The starting design was an antibody Fv set against a bacterial cold-shock protein, with its loops gathered around a short helix on the target. None of the variants below was tested at the bench: the structures and the binding outcomes are all computed.

Target sequence: MITGTVKFFNADKGYGFITPESGGGDAFVHISAVERAGMSTLNKDQRVSYEMETDRRGKTSAVNLQAA

Starting design: VH: QVQLQQSGPRLVRPSQTLSLTCAISGDSIDNDKLSWSWIRQSPSRGLEWLGRTDSFSPSLNDYAVSVKSRITVNPDTSRNQFTLQLNSVTPEDTALYYCARGTPSQDKRRFAYWGQGTLVTVSS VL: QSALTQPASVSGSPGQSITISCTGTSSDVGKRDFVTWYQQHPDKAPKVLLYYVSKRASGVSSRFSGSKSGNTASLTISGLQAEDQADYHCSSFVPGVGYVFGGGTKLTVL

Here is the predicted structure of the unmutated complex.
């Protein structure tokens, strides 16, 4: 699990980014991962833990979100 | 224009696997702003959402608790379609099955496009 | 049993207004505004009328309106017409659970 802070999340467009505490590039997060975690949105500066997953198109995103 | 065309058997024996296919035209299974669901309808239970696949990531598939142990929804990008497999069926699974397109965004959570429906009877 | 409770049937005369209720719990209807209403004529798939409690889908008459109070959402149809005779379903999206539906309401226009 990686810990990060929500940079922004746009529920209308269905995506956002998380800044990892350990450094490196921001993590893309899709609203489907947020919904699977029992949430409807994420808030700026919200602290979360997550894992990175690579899809069949080679794109990576945050999954398995939890409150940190 | 978006159309969802269903196919599959109308009669399935108890303990077998129910398999249905939903072919998409006018849209792409890979559209990451959309989700693709199976919903069924019976006189005793009304409408019941079963599960969805998300074009963004296969690991984000989501299933209703009532069928979670028996269901798989799979995209097929090469044929622009998605499938339902429901294992170990019983007569309680007899229903009119629909595929439907949804959107996961907060303001757009609704099923605006539906297939034509497939009546599946589970009996000996 | 359906997750959301609707009356089994409702009737009204042309020109009247009727209201169909959809009752759930704080976790599905009460906490969030993710209620959708569908109209379904015989042998047809459901059609979206309202979403996000009260927003009308494109092409839906202003005779259809929606509201929510506590754990109950309501669909109101004013100026009833013969073509409004149909089944009406409510649903809610519940993060972490998915979509839950009411049992449906048969509207008869007398």
């Amino acid at each position: 699990m990686i810990t990060g802070t929500v940079k922004f999340f746009n529920a209308d467009k269905g995506y956002g980014f998380i800044t990892p505490e350990s450094g490196g590039g921001d993590a893309f997060v899709h609203i489907s991962a947020v919904e699977r975690a029992g949430m409807s949105t994420l808030n700026k500066d919200q602290r979360v833990s997550y894992e990175m997953e690579t899809d069949r198109r080679g794109k990576t995103s945050a999954v398995n979100l939890q409150a940190a | 224009q978006v159309q969802l065309q269903q196919s599959g058997p109308r009669l399935v024996r108890p303990s077998q696997t129910l398999s249905l296919t939903c072919a998409i035209s006018g849209d792409s299974i890979d559209n990451d702003k959309l989700s693709w669901s199976w919903i069924r309808q019976s006189p005793s239970r009304g409408l019941e959402w079963l599960g969805r696949t998300d074009s963004f990531s296969p690991s984000l598939n989501d299933y209703a608790v009532s069928v979670k142990s028996r269901i798989t929804v799979n995209p097929d990008t090469s044929r622009n379609q998605f499938t339902l497999q429901l294992n170990s069926v019983t007569p309680e699974d007899t229903a009119l099955y629909y595929c439907a397109r949804g959107t996961p965004s907060q303001d757009k959570r609704r099923f605006a496009y539906w297939g034509q429906g497939t009546l599946v009877t589970v009996s000996s | 049993q359906s997750a959301l409770t609707q009356p089994a049937s409702v009737s009204g005369s042309p020109g009247q207004s009727i209201t169909i209720s959809c009752t759930g719990t704080s976790s599905d209807v009460g906490k969030r505004d993710f209620v959708t209403w569908y109209q379904q004529h015989p042998d047809k798939a459901p059609k979206v009328l309202l979403y996000y409690v009260s927003k009308r889908a494109s092409g839906v008459s202003s005779r259809f309106s929606g509201s929510k109070s506590g754990n109950t959402a309501s669909l109101t149809i004013s100026g009833l017409q013969a073509e409004d005779q149909a089944d009406y379903h409510c649903s809610s999206f519940v993060p972490g659970v998915g979509y839950v539906f009411g049992g449906g309401t048969k509207l008869t226009v007398l």

Residues are numbered sequentially along each chain, not by an antibody scheme. On the target's helix, Glu35 formed salt bridges with heavy-chain Arg52 and Arg109, lay against light-chain Phe93, and shared a backbone hydrogen bond with light-chain Gly96. Heavy-chain CDR-H2 stretched from that helix to the strand carrying target Glu53, while CDR-H3 reached the loop at target Ala11 and Asp12. The light chain covered target Gly38 through Ser40.

Each variant was compared with the parent, meaning the best design up to that point.

## Variant 1: heavy-chain 30 and 56

Heavy-chain Asp30→Glu + Phe56→Tyr left predicted binding about the same, and the parent stayed. Asp30 had formed a salt bridge with target Arg56, while Phe56 had rested against target Phe28, His30 and Ser61. Both substitutions were conservative, keeping the charge and the aromatic ring, but the variant could not be placed reliably enough to describe its contacts.

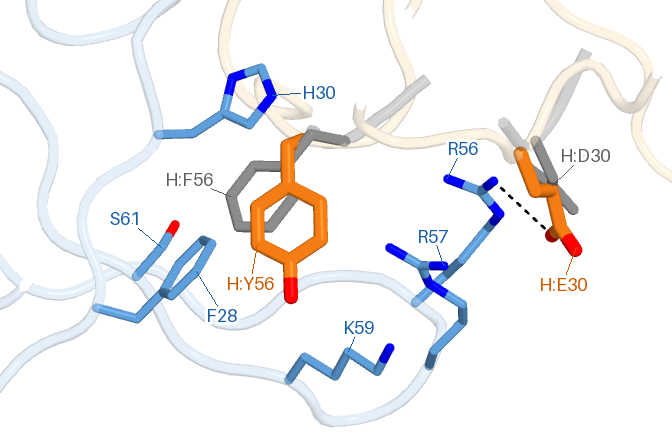
Heavy-chain Asp30→Glu + Phe56→Tyr, with old side chains in gray, new ones in orange, and target residues including Phe28, His30 and Arg56 in blue. Here and below, any dashes link polar atoms that lie close in one sampled model; the text follows the consensus of the predictions, so the two can differ.

## Variant 2: heavy-chain 54 and light-chain 32

Heavy-chain Asp54→Asn + light-chain Arg32→Asn came out ahead in the prediction and became the parent. Both positions gave up hydrogen bonds: heavy-chain Asn54 only grazed target Ser32, and light-chain Asn32 no longer held target Ser40. Meanwhile, heavy-chain Arg109 gained a hydrogen bond to the Ser40 backbone. The two charges may have cost more to shield from water than their bonds repaid, though neither substitution was tested alone.

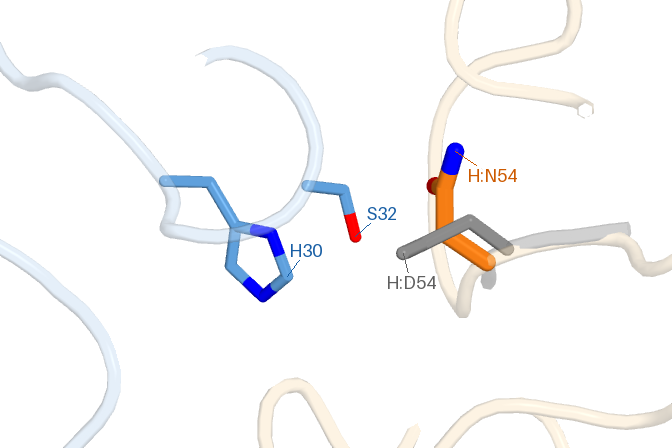
Heavy-chain Asp54→Asn beside target His30 and Ser32.

## Variant 3: light-chain 93 and 96

Light-chain Phe93→His + Gly96→His made a far poorer predicted binder. Both original residues had engaged target Glu35, the phenylalanine by packing and the glycine through its backbone. No trustworthy pose emerged for the histidines, so disruption around Glu35 was only a plausible explanation.

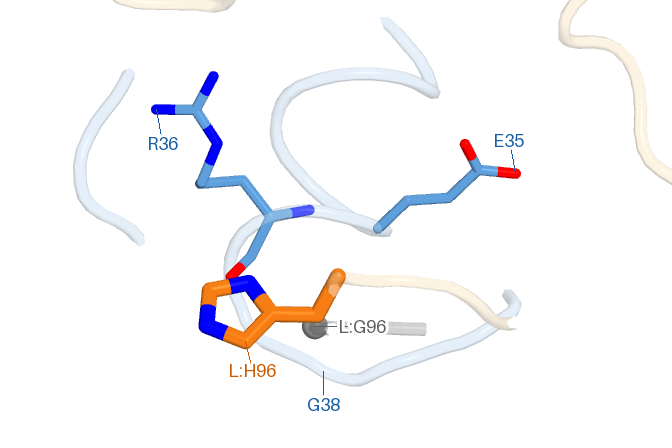
Light-chain Gly96→His near target Glu35, Arg36 and Gly38.

## Variant 4: heavy-chain 104

With heavy-chain Pro104→Phe, predicted binding was stronger, and the substitution was carried forward. The proline had touched target Ile31 in the starting design but had no consistent contact in the parent. Phenylalanine lay across target His30, Ile31 and Ser32, suggesting that its broad ring covered surface that proline could not. Heavy-chain Gln106 also took over from Arg109 in bonding to the backbone of target Ser40.

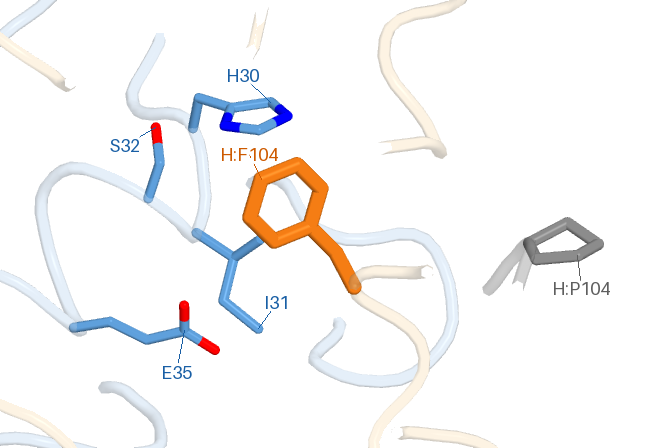
Heavy-chain Pro104→Phe by target His30, Ile31 and Ser32, with the old binder overlaid on the new pose.

## Variant 5: heavy-chain 107

Heavy-chain Asp107→Ser was computed to be favorable and joined the parent. The aspartate had sat close to target Asp12, putting two negative charges together. Serine instead hydrogen-bonded to Asp12 through both side chain and backbone, and heavy-chain Ser105 settled against the same residue. The gain probably came from replacing repulsion with a small, neutral hydrogen-bond donor.

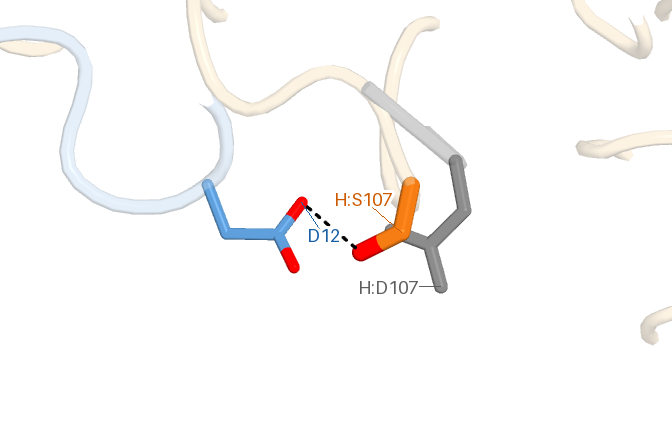
Heavy-chain Asp107→Ser next to target Asp12.

## Variant 6: heavy-chain 107 and light-chain 96

Heavy-chain Ser107→Gly + light-chain Gly96→Tyr came out far behind in the prediction. Heavy-chain Gly107 kept the backbone bond to target Asp12 but lacked the hydroxyl for the side-chain bond. Light-chain Tyr96 retained its backbone bond to target Glu35. The missing hydroxyl, strain from a bulky residue in a glycine's place, or both could have been responsible.

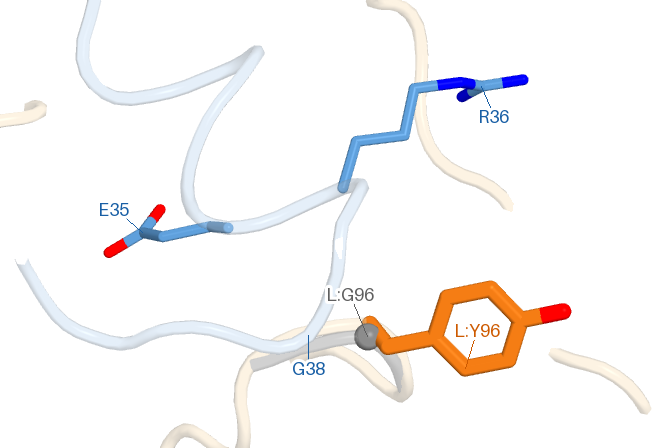
Light-chain Gly96→Tyr near target Glu35, Arg36 and Gly38.

## Variant 7: heavy-chain 54 and 104

For heavy-chain Asn54→His + Phe104→Pro, predicted binding was much weaker. His54 gained packing and a hydrogen bond with target Ser32, while Pro104 touched target His30 and Ile31 but fell short of Ser32. Given variant 4, losing the phenylalanine likely contributed, though the histidine's share was unknown.

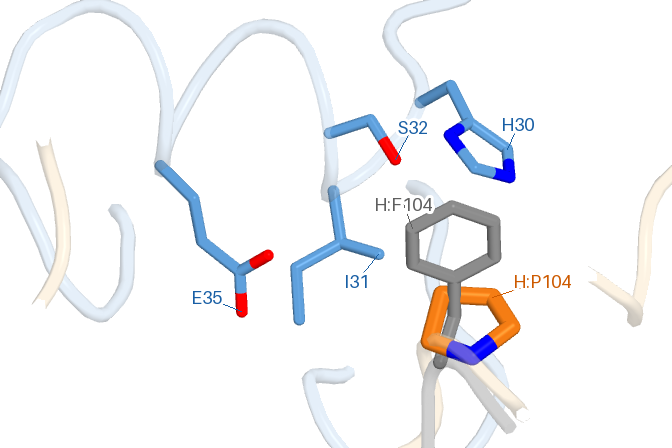
Heavy-chain Phe104→Pro beside target His30, Ile31 and Ser32.

## Variant 8: heavy-chain 104 and 109

Heavy-chain Phe104→Asn + Arg109→Asn was computed to be strongly unfavorable. Asn104 still met target His30 and Ile31 but not Ser32, and Asn109 lost the salt bridge to target Glu35 without finding another partner. New contacts elsewhere apparently could not offset removing a nonpolar ring and a complementary charge together.

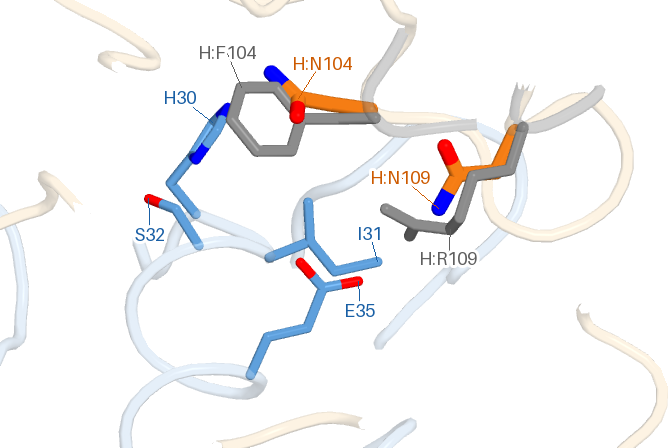
Heavy-chain Phe104→Asn + Arg109→Asn with target His30, Ile31, Ser32 and Glu35.

## Variant 9: heavy-chain 104 and 105

Heavy-chain Phe104→Leu + Ser105→Gly came out about level in the prediction and was not kept. Leu104 packed only against target Ile31, Gly105 lost the serine's hold on target Asp12, and heavy-chain Gln106 let go of target Ile31 and Ser40. These thinner contacts did not explain the tie, although leucine may have preserved the most useful nonpolar packing.

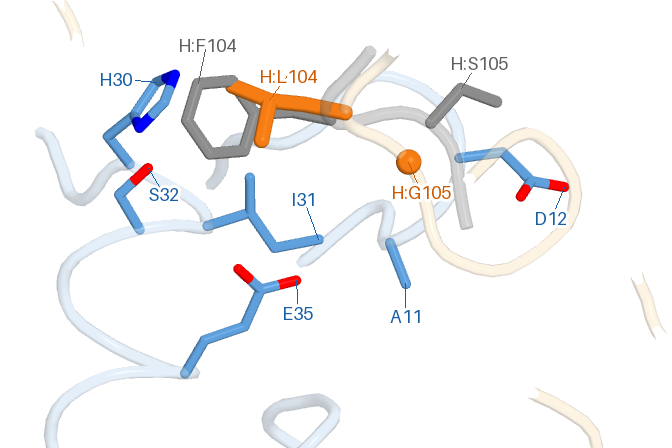
Heavy-chain Phe104→Leu + Ser105→Gly near target Ala11, Asp12, His30 and Ile31.

## Variant 10: heavy-chain 59

Heavy-chain Ser59→Asn gave a poorer predicted binder. Like serine, asparagine made a backbone hydrogen bond to target Arg36 and a hydrogen bond to target Glu53, so the contacts offered no explanation. Perhaps the larger amide fitted less comfortably.

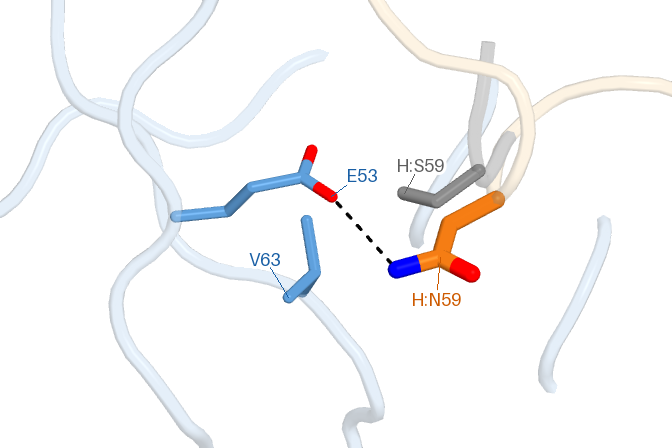
Heavy-chain Ser59→Asn beside target Glu53 and Val63.

## Variant 11: heavy-chain 105 and 109

After heavy-chain Ser105→Glu + Arg109→Phe, predicted binding was far weaker. Glu105 lost the hydrogen bond to the backbone of target Asp12 and brought a negative charge against that acidic residue. Phe109 only brushed target Glu35, where arginine had formed a salt bridge. Either substitution could have spoiled the charge match.

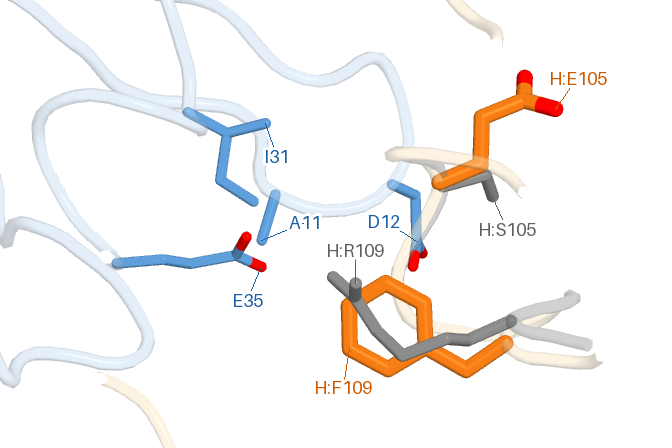
Heavy-chain Ser105→Glu + Arg109→Phe with target Ala11, Asp12, Ile31 and Glu35.

## Variant 12: heavy-chain 54

Heavy-chain Asn54→Ser was computed to be roughly neutral, leaving the parent in place. Asparagine had only skimmed target Ser32, and serine made no lasting contact. Nearby, heavy-chain Phe56 traded packing against target Arg57 for target Phe28. The asparagine seemed to have contributed little directly.

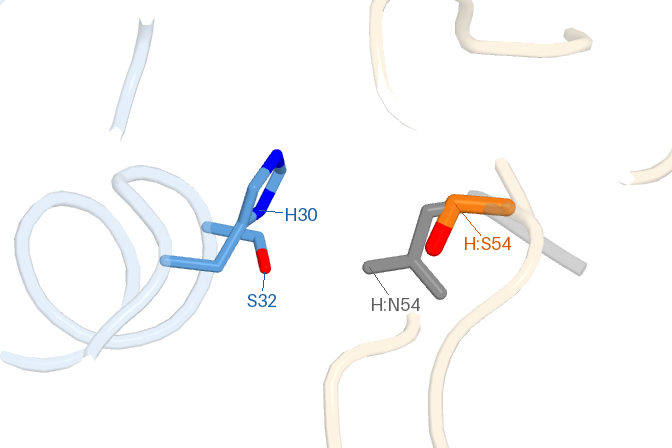
Heavy-chain Asn54→Ser near target His30 and Ser32.

## Variant 13: heavy-chain 59 and light-chain 34

Heavy-chain Ser59→Gly + light-chain Phe34→Leu made a comparable predicted binder and was not adopted. Heavy-chain Gly59 lost the bonds to target Arg36 and Glu53, and light-chain Leu34 lost the packing against target Ser40. Heavy-chain Leu60 picked up a backbone bond to Arg36, one of several new contacts that may have compensated.

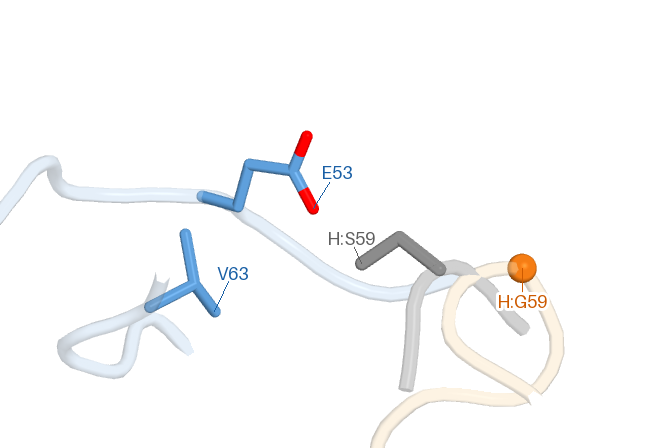
Heavy-chain Ser59→Gly beside target Glu53 and Val63.

## Variant 14: heavy-chain 56 and light-chain 96

Heavy-chain Phe56→Trp + light-chain Gly96→Pro fell far behind in the prediction. The tryptophan kept target His30 but shifted from target Asp55 and Arg57 toward Phe28 and Ser61, and heavy-chain Asp32 lost its salt bridge to Arg57. Light-chain Pro96 leaned on target Arg36 and Gly38 but lost the backbone bond to Glu35, consistent with proline having no amide hydrogen to donate. Either disruption could have driven the drop.

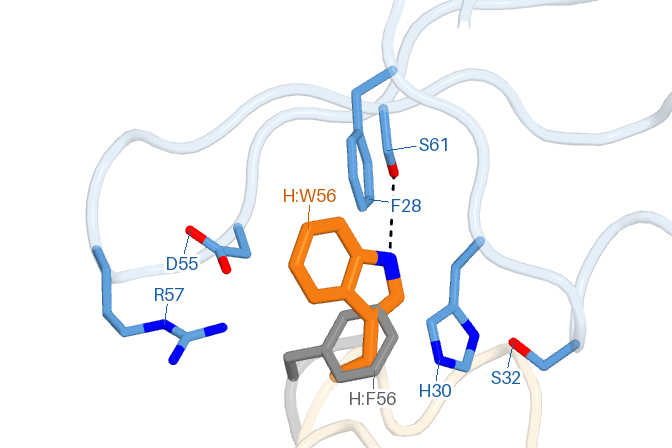
Heavy-chain Phe56→Trp among target Phe28, His30, Asp55, Arg57 and Ser61.

## Variant 15: heavy-chain 54 and 57

Heavy-chain Asn54→Pro + Ser57→Leu produced a better predicted binder, which became the parent. Pro54 made only glancing contact with target His30 and Ser32. Leu57 exchanged a hydrogen bond to target Glu53 for packing along Glu53 and Asp55, and heavy-chain Phe56 gained a backbone bond to target Arg56. Leucine may have covered the carbon portions of those acidic side chains while proline stiffened the loop, but their effects were not separated.

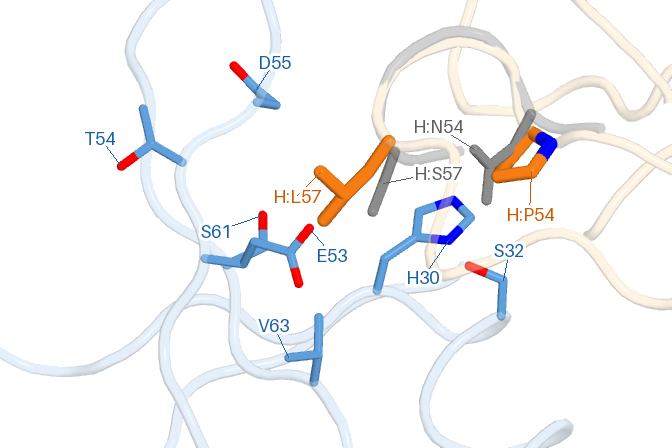
Heavy-chain Asn54→Pro + Ser57→Leu with target His30, Ser32, Glu53 and Asp55.

## Variant 16: heavy-chain 106

With heavy-chain Gln106→Arg, predicted binding was essentially unchanged, so glutamine stayed. It had touched target Ala11 and Ile31 and hydrogen-bonded to target Asp12, Glu35 and Ser40. Arginine engaged only Ala11, through packing and a backbone bond. The contacts did not reveal why so much could be given up without a clear penalty.

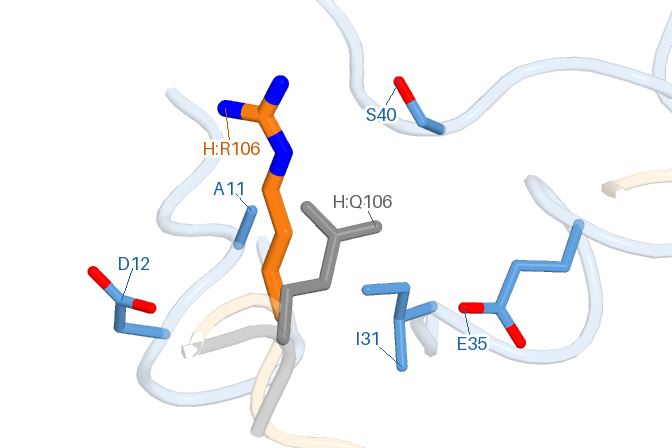
Heavy-chain Gln106→Arg among target Ala11, Asp12, Ile31, Glu35 and Ser40.

## Variant 17: heavy-chain 54 and 57

Heavy-chain Pro54→Gln + Leu57→Lys was computed to be unfavorable. Gln54 gained a hydrogen bond to target Ser32, and Lys57 replaced leucine's packing with a salt bridge to target Glu53 and a hydrogen bond to target Ser61. However, heavy-chain Ser55 and Phe56 lost their backbone bonds to target Arg56. The new polar pairings may have been worth less than the packing and loop shape they displaced.

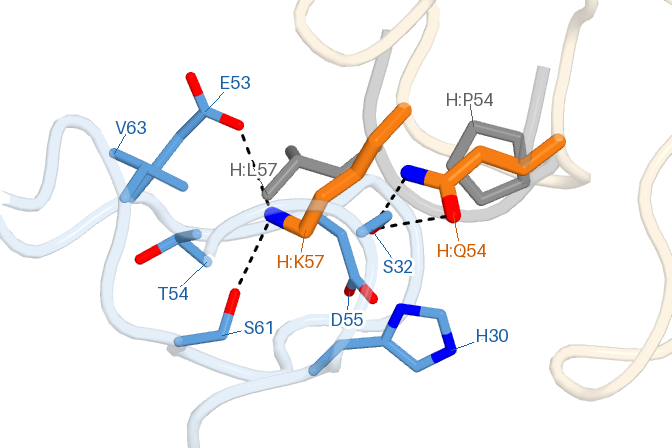
Heavy-chain Pro54→Gln + Leu57→Lys with target Ser32, Glu53, Asp55 and Ser61.

## What the predictions favored

Variant 15 was the best design overall, with predicted binding far stronger than at the start. It carried heavy-chain Asp54→Pro + Ser57→Leu + Pro104→Phe + Asp107→Ser and light-chain Arg32→Asn.

Final design: VH: QVQLQQSGPRLVRPSQTLSLTCAISGDSIDNDKLSWSWIRQSPSRGLEWLGRTPSFLPSLNDYAVSVKSRITVNPDTSRNQFTLQLNSVTPEDTALYYCARGTFSQSKRRFAYWGQGTLVTVSS VL: QSALTQPASVSGSPGQSITISCTGTSSDVGKNDFVTWYQQHPDKAPKVLLYYVSKRASGVSSRFSGSKSGNTASLTISGLQAEDQADYHCSSFVPGVGYVFGGGTKLTVL

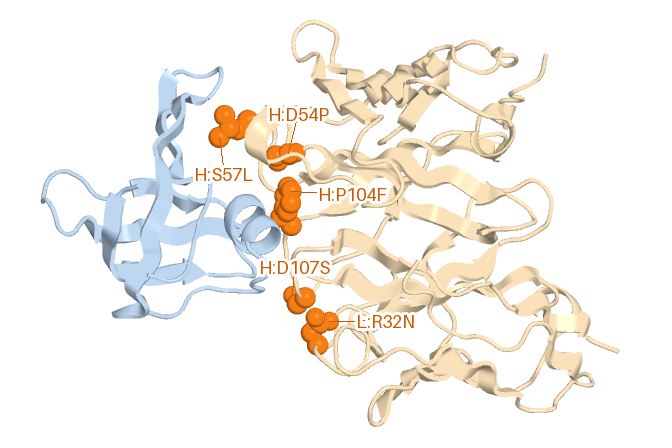
The final complex, with the target in pale blue, the binder in pale orange, and side chains that differ from the start as orange spheres.

The predictions favored keeping target Glu35 surrounded by positive charge from heavy-chain Arg52 and Arg109, the ring of light-chain Phe93, and the backbone of light-chain Gly96. Every variant replacing Arg109 or Gly96 fell far behind, although each also carried a second substitution.

The clearest single preferences were a large nonpolar side chain at heavy-chain 104, against target His30 to Ser32, and a small, neutral hydrogen-bond donor at heavy-chain 107, facing target Asp12. In heavy-chain CDR-H2, the favored combination was Pro54, Phe56 and Leu57, which provided packing along target Glu53 and Asp55 and backbone bonding to target Arg56. Heavy-chain 106 tolerated arginine, and light-chain 34 tolerated leucine in a paired variant.

The predictions argued against acidic side chains near target Asp12, asparagine at heavy-chain 59, and bulk or proline at light-chain 96. They also gave no reason to chase a hydrogen bond from heavy-chain 54 to target Ser32, or to trade nonpolar packing for extra polar contacts.